# Side-chain replacements in a minibinder against ribosomal protein S3ae

The binder covers a largely helical surface of 30S ribosomal protein S3ae, where aromatic and aliphatic side chains lie among charged ones. It is a 65-residue minibinder that meets this surface with its first and third helices.

Target sequence: MRKGIGKLKKEFEIKLPRLFDEKIIGKTFVDKPKKIIGRKLIIYARDIWENTQKYYYKFAFKINEVKENEALVEFVGHEIARAFISKNVKRHSTRIGLYIKGNTRDGIMLVLKPIVITTKKVKTSIARSIRNEMKKFLELYISENNIDKIIRDIISDDLQRYLKKSLNIIYSISIVEIRKSEVKS

Starting binder sequence: MFSSEESIFDIFVKLLREYRKAKKNNDEEEAKKYKEAFLALLEYAKEVDSDDYFFIKILVLHNVQ

A model of the two together, with the target as the first chain:
Amino acid sequence: MRKGIGKLKKEFEIKLPRLFDEKIIGKTFVDKPKKIIGRKLIIYARDIWENTQKYYYKFAFKINEVKENEALVEFVGHEIARAFISKNVKRHSTRIGLYIKGNTRDGIMLVLKPIVITTKKVKTSIARSIRNEMKKFLELYISENNIDKIIRDIISDDLQRYLKKSLNIIYSISIVEIRKSEVKS
Amino acid sequence: MFSSEESIFDIFVKLLREYRKAKKNNDEEEAKKYKEAFLALLEYAKEVDSDDYFFIKILVLHNVQ
Repeated sequence: MRKGIGKLKKEFEIKLPRLFDEKIIGKTFVDKPKKIIGRKLIIYARDIWENTQKYYYKFAFKINEVKENEALVEFVGHEIARAFISKNVKRHSTRIGLYIKGNTRDGIMLVLKPIVITTKKVKTSIARSIRNEMKKFLELYISENNIDKIIRDIISDDLQRYLKKSLNIIYSISIVEIRKSEVKS
Repeated sequence: MFSSEESIFDIFVKLLREYRKAKKNNDEEEAKKYKEAFLALLEYAKEVDSDDYFFIKILVLHNVQ
């Protein structure tokens, strides 16, 4: 006796990690659970938290496990909306960006792309000093922390706030942000 | 109850600024005084379990040779 010529699809709730309040962000229907492992998702911060000050953040996740009726995801990275950067760069300011790569304390290779915007246009020598300070700070910060703490500090704005205060020693800073993060294997 | 006064981190940044200034002026005696001051502040931050402790530690590690 044959049962159904079609495929039986199961419902899986997509569940974010604890760092993102284990939010259920959607459902998917697949006939084979292994088809969705490795699938990447882009979720905006406003779809995770209704009243977040970081509404311009989008997070990348990858489905790494399927249990019962849940698809579990791991954090892969974040990026801020380009419109936020364009909107906040004043006509007479200096935009300073970096590429930082390092191993976290728990052995994860992480790329951070910080951006700093000064209150006024600065000489190349000042921009270089800011860039050097950011590099030294962030390389040590990554090596001393586990990935979950780093992500938490970025989401809470703690990392950006402390960085801004320290860079103000060199020159007045308008904005510090981590425009992109990326977990490397 | 609440204070608008400087945080531990704000005090640290002032001390670090003076330390860097002394180093630039090759005033090793003055630099040593500020270094001792912000190291004591680091220990205080640890003792009172301040949220600032970790970020002060990072800056100390970055600036002390």

All structures and outcomes here are computed, so every statement about binding is a prediction from a modelled interface, not a measurement. Each variant is built on the best design so far and compared with it. Replacements always refer to the binder.

## The two contact helices and the helix between them

The first variant combines p.Val13Ile and p.Phe54Pro. Val13, in helix 1, rests against the target's Ile169, while Phe54, in helix 3, lies on the target's Tyr141, Glu144 and Asn145. The pair is expected to enhance affinity greatly, and both replacements are carried forward.

The larger Ile13 reaches the target's Ser166 as well as Ile169. Pro54 makes no lasting contact in this model, but binder Lys57 gains a salt bridge to target Glu144 and binder Ile58 meets target Tyr141. Binder Phe55 and Leu61 lose contact with target Phe137 and Leu140, respectively. Fuller packing by helix 1 or a resettling of helix 3 could explain the gain, but neither replacement is tested alone.

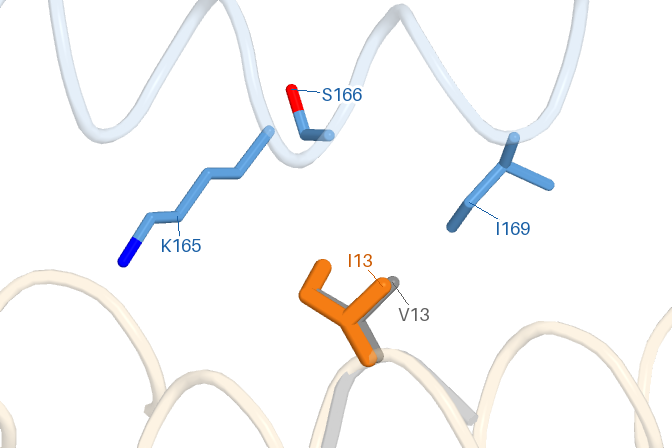
The p.Val13Ile site, with the old side chain in gray, the new one in orange, and target Lys165, Ser166 and Ile169 in blue. In every panel, a dashed line is a polar contact in that particular model; the text follows the consensus of the predictions, so the two can differ.

In helix 2, p.Tyr44Gln replaces a tyrosine that has no stable contact with the target. Expected affinity is essentially unchanged, and the replacement is not kept. Glutamine makes no steady contact either, which probably explains the indifference.

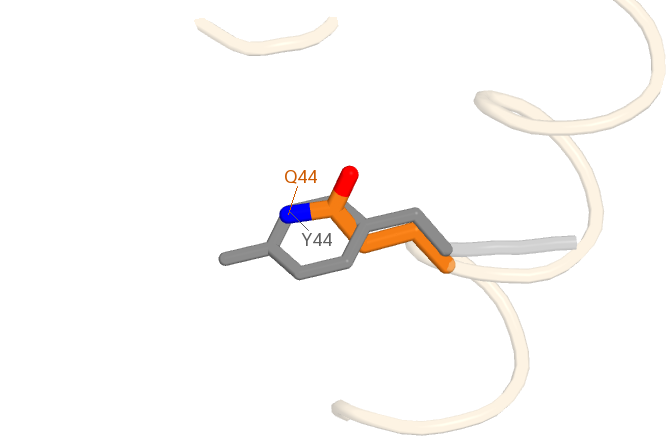
The p.Tyr44Gln site, with no target residue near enough to be drawn.

The replacement p.Phe9Leu alters a helix 1 residue that lies against the target's Tyr162 and Lys165. It is expected to reduce affinity sharply and is discarded. The binder can no longer be placed with confidence, so new contacts cannot be described. Leucine is hydrophobic too, which suggests that the site needs the size or flat face of the aromatic ring.

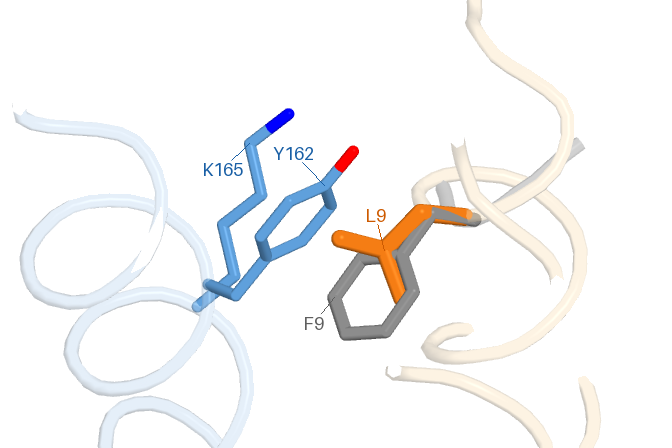
The p.Phe9Leu site beside target Tyr162 and Lys165.

## Around the target's Phe137 and Leu140

Binder Ile58 touches the target's Phe137, Leu140, Tyr141 and Glu144, and p.Ile58Val shortens it by one carbon. This variant is expected to enhance affinity and becomes the best design so far. Val58 keeps the hydrophobic partners and gives up Glu144. Meanwhile, binder Phe55 reaches target Asp153, and binder Leu61 regains target Leu140. The smaller side chain may let helix 3 seat more comfortably.

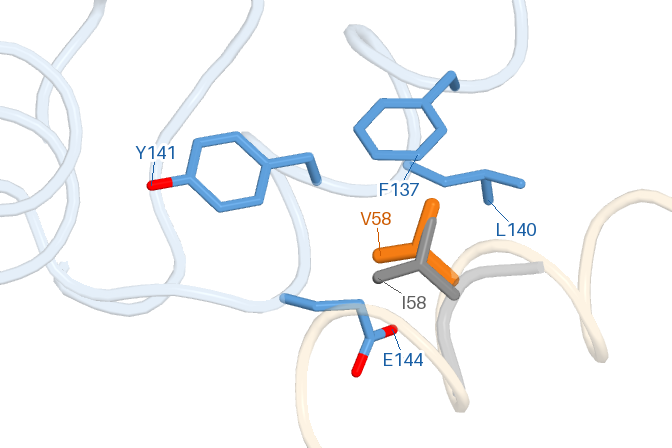
The p.Ile58Val site with target Phe137, Leu140, Tyr141 and Glu144.

The next variant pairs p.Arg20Gln with p.Leu59Ile. Arg20 forms a salt bridge with the target's Glu133, and Leu59 sits against the target's Phe137 and Ser166. Together they are expected to reduce affinity substantially, and neither is retained.

The neutral Gln20 loses the salt bridge and only grazes target Ile169. Ile59, which branches closer to the backbone than leucine, keeps Phe137 but loses Ser166, as does binder Ile13. Binder His62 gains packing against target Glu133 and Phe137, evidently without compensating. The lost charge pair, the altered shape or both may be responsible.

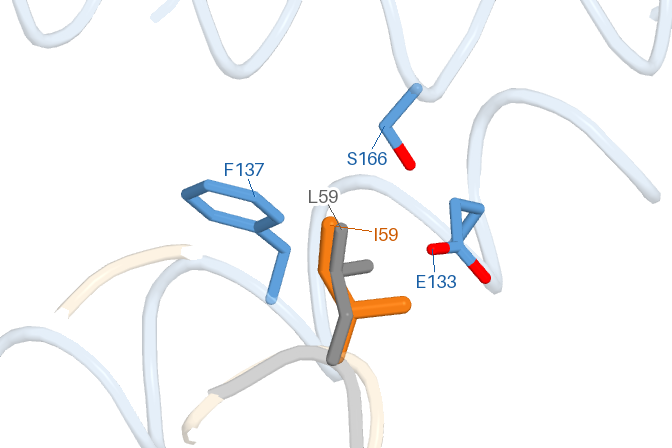
The p.Leu59Ile site with target Glu133, Phe137 and Ser166.

With p.Leu61Glu, an acid takes the place of a leucine that contacts the target's Leu140 and Glu144. A large reduction in affinity is expected, so leucine stays. Glu61 lies close to the like-charged Glu144, and binder Pro54 loses a contact it had by now made with target Lys149. Repulsion between the carboxylates is a likely cause, perhaps compounded by lost hydrophobic packing.

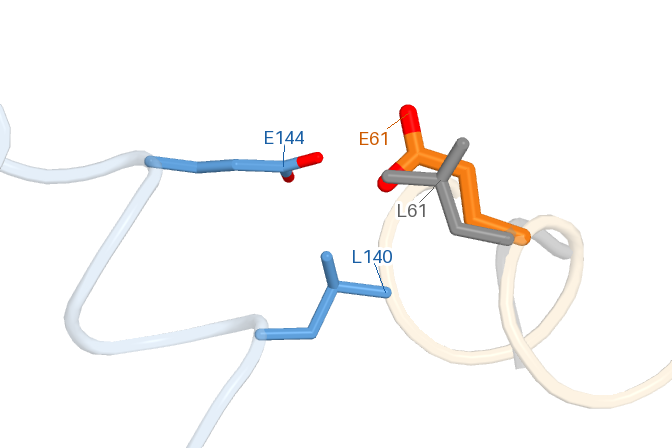
The p.Leu61Glu site beside target Leu140 and Glu144.

## Around the target's Tyr162 and Ile169

The replacements p.Arg17Val and p.Phe55Ile are introduced together. Arg17 lies along the target's Ile169, and Phe55 nestles among the target's Tyr141, Asp153, Leu159 and Tyr162. This combination is expected to reduce affinity severely and is set aside. No reliable bound arrangement emerges. Both new side chains are shorter and may fall short of their partners, but their effects cannot be separated.

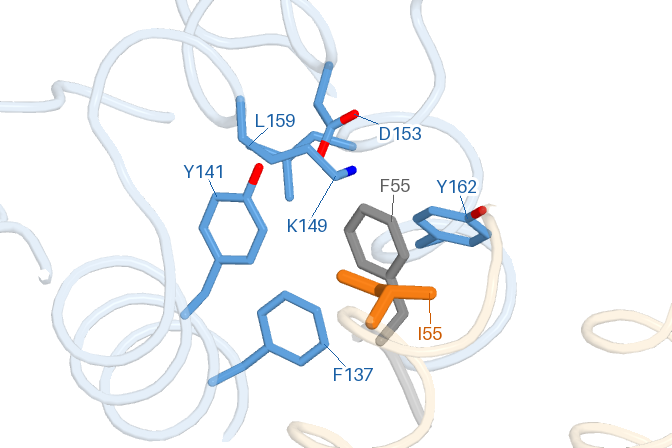
The p.Phe55Ile site with target Phe137, Tyr141, Lys149, Asp153, Leu159 and Tyr162.

Another variant joins p.Phe9Leu to p.Phe55Val, changing both phenylalanines that contact the target's Tyr162. Phe9 also touches target Lys165, and Phe55 touches target Tyr141, Asp153 and Leu159. Expected affinity falls steeply, and the pair is dropped. The binder's position is again uncertain. Because p.Phe9Leu alone has a similar effect, the result says little about valine at position 55.

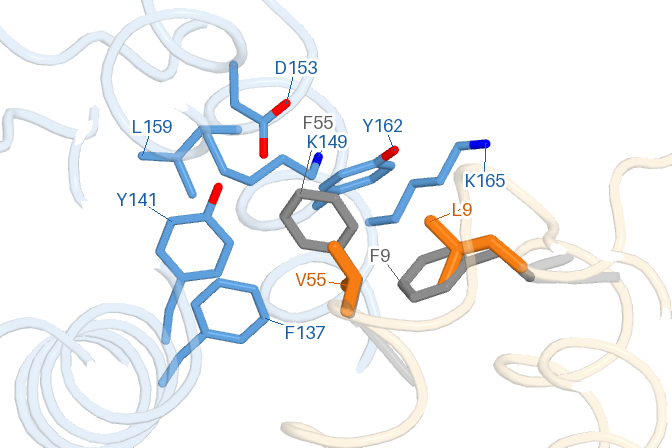
The p.Phe55Val and p.Phe9Leu sites among target residues including Tyr141, Leu159, Tyr162 and Lys165.

Then p.Phe9Leu recurs alone, removing the ring that rests on the target's Tyr162 and Lys165. As before, it is expected to reduce affinity strongly and is not adopted. The model again offers no trustworthy placement, consistent with the ring helping to anchor helix 1.

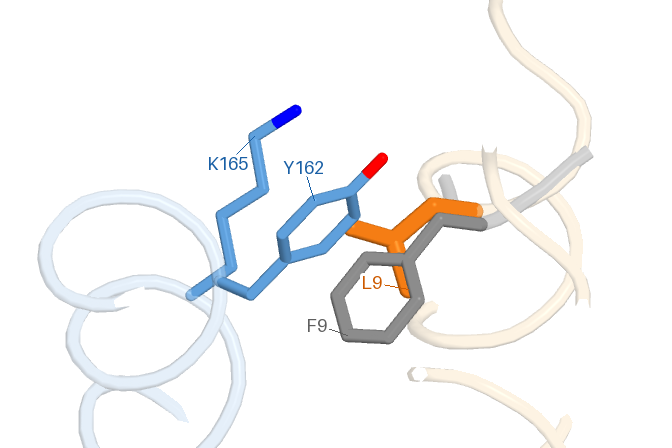
The p.Phe9Leu site with target Tyr162 and Lys165.

Farther along helix 1, p.Leu16Gln accompanies p.Arg20Ser. Leu16 contacts the target's Ile169, and Arg20 pairs with the target's Glu133. The variant is expected to reduce affinity considerably, so both original residues remain.

Gln16 still touches Ile169, though a polar amide is a poorer match for that hydrocarbon side chain, and Ser20 has no steady partner. Elsewhere, binder Phe55 picks up target Asp158 and binder Leu61 loses target Leu140. Both variants that remove Arg20 fare badly, which suggests that its salt bridge matters, although each carries a second replacement.

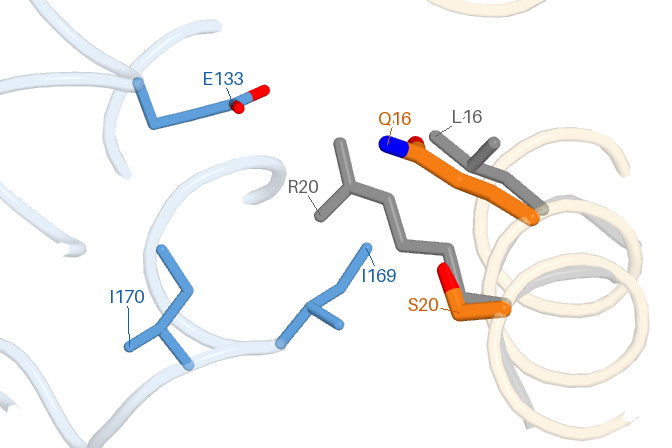
The p.Leu16Gln and p.Arg20Ser sites with target Glu133, Ile169 and Ile170.

## The end of helix 3 and the periphery

Binder His62 forms a hydrogen bond with the target's Glu133 and leans on the target's Lys136. Exchanging it through p.His62Met is expected to enhance affinity, and this replacement is carried forward. Methionine gives up the hydrogen bond but lies against target Glu133, Lys136, Phe137 and Leu140, while binder Leu61 loses Leu140. A flexible, nonpolar chain probably suits this patch because it can cover both the hydrophobic residues and the carbon stems of the charged ones.

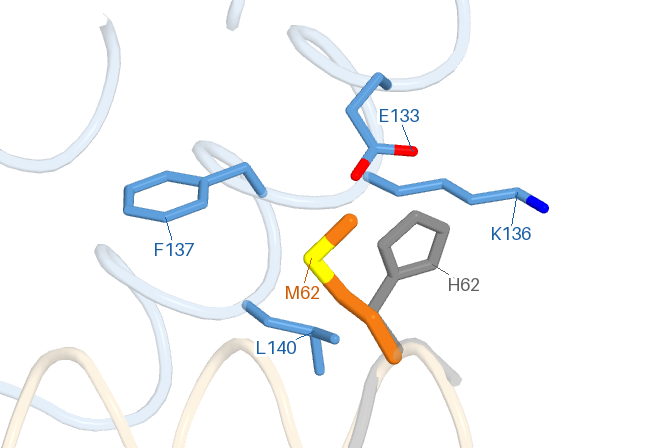
The p.His62Met site with target Glu133, Lys136, Phe137 and Leu140.

In helix 1, p.Asn25Ala trims a residue with no persistent target contact. No appreciable change in affinity is expected, and asparagine is retained. Alanine is likewise out of contact. Binder Phe55 loses a contact with target Phe137, one that comes and goes between models, at no evident cost.

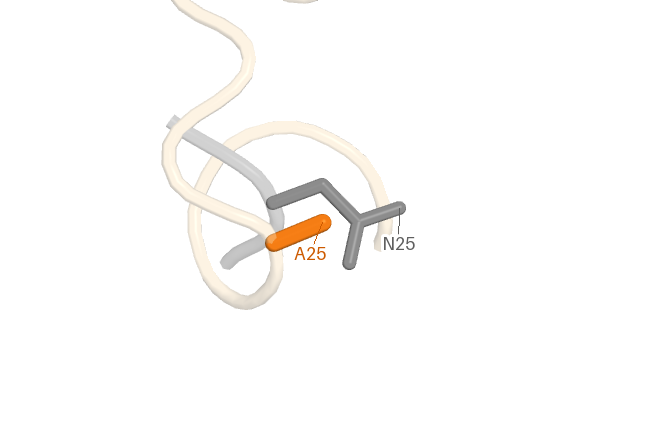
The p.Asn25Ala site, with no target residue close enough to be shown.

The replacement p.Ile8Leu changes the neighbour of binder Phe9, an isoleucine that does not steadily touch the target. Expected affinity stays about the same, and the variant is not taken further. Leu8 finds no partner either, so the exchange probably leaves the interface undisturbed.

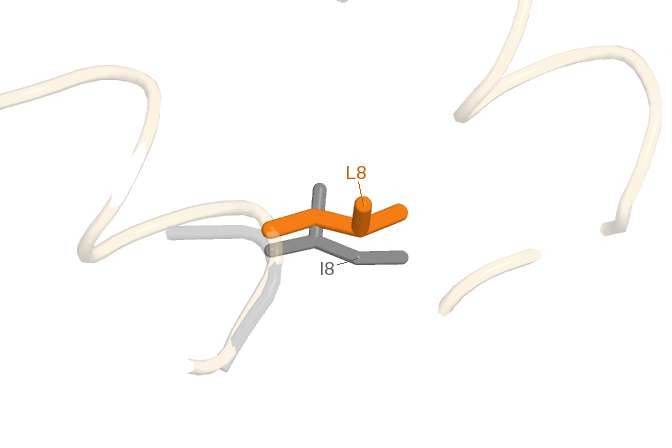
The p.Ile8Leu site, with no target residue within drawing distance.

Binder Leu61 now touches only the target's Glu144, and p.Leu61Arg gives this position a positive charge. The variant is expected to leave affinity much as it was and is not adopted. Arg61 lies against target Leu140 and Glu144 and forms a salt bridge with the latter, but binder Lys57 loses its own bridge to that glutamate. One charge pair appears simply to substitute for another. Together with p.Leu61Glu, this suggests that the position tolerates a positive charge far better than a negative one.

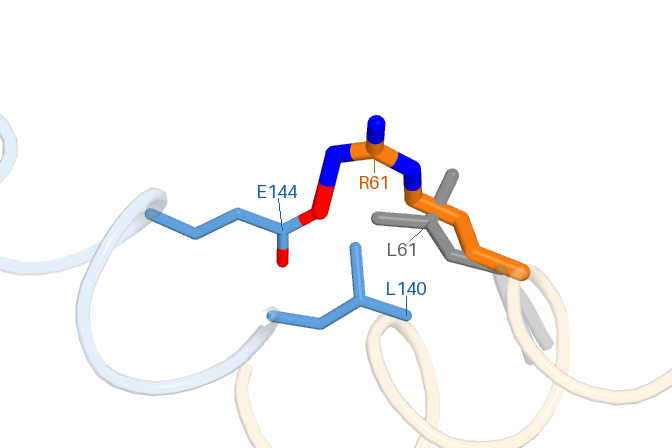
The p.Leu61Arg site beside target Leu140 and Glu144.

A further variant couples p.Ser7Tyr with p.Phe55Ile. Ser7, in a loop, just brushes the target's Lys165, whereas Phe55 contacts the target's Phe137, Tyr141, Asp153, Leu159 and Tyr162. The pair is expected to reduce affinity markedly and is discarded.

Tyr7 makes no lasting contact. Ile55 keeps the aromatic partners but no longer reaches Asp153 or Leu159. Incomplete filling of this pocket is a plausible cause and fits the other variants at position 55, although none changes that position alone.

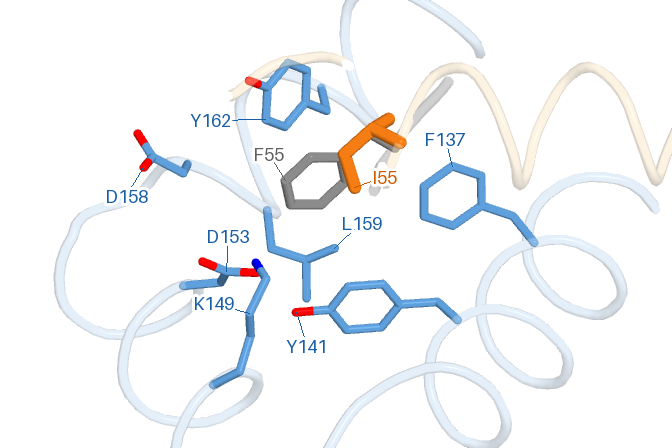
The p.Phe55Ile site among target residues including Phe137, Tyr141, Asp153, Leu159 and Tyr162.

## The interface as a whole

The best design overall carries p.Val13Ile, p.Phe54Pro, p.Ile58Val and p.His62Met. Its interface is modelled with confidence, and it is expected to have much higher affinity than the starting design.

Final binder sequence: MFSSEESIFDIFIKLLREYRKAKKNNDEEEAKKYKEAFLALLEYAKEVDSDDYPFIKVLVLMNVQ

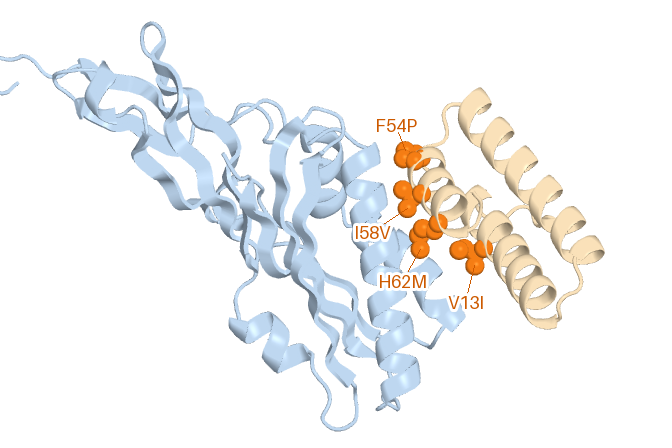
The final complex, with the target in pale blue, the binder in pale orange, and side chains that differ from the start as orange spheres.

On helix 1, the predictions favor an aromatic ring at binder position 9, against target Tyr162 and Lys165. They also favor nonpolar cover of target Ile169, supplied by binder Ile13, Leu16 and the stem of Arg17. On helix 3, they favor a large aromatic residue at 55, a compact valine at 58, leucine at 59 and a flexible methionine at 62, which together cover the target's Phe137, Leu140, Tyr141 and Leu159. Proline at 54 is supported only in combination with Ile13.

Polar contacts border this core. Binder Asp10, Arg20 and Lys57 pair with target Lys165, Glu133 and Glu144, respectively, and binder Asp52 forms a hydrogen bond with target Tyr162. Of these binder residues, only Arg20 is varied.

The predictions argue most directly against leucine at position 9 and an acid at 61. With less certainty, because the evidence comes from paired replacements, they also disfavor shrinking Phe55 or removing the charge of Arg20. The replacements tried away from the interface, at positions 8, 25 and 44, offer no expected gain.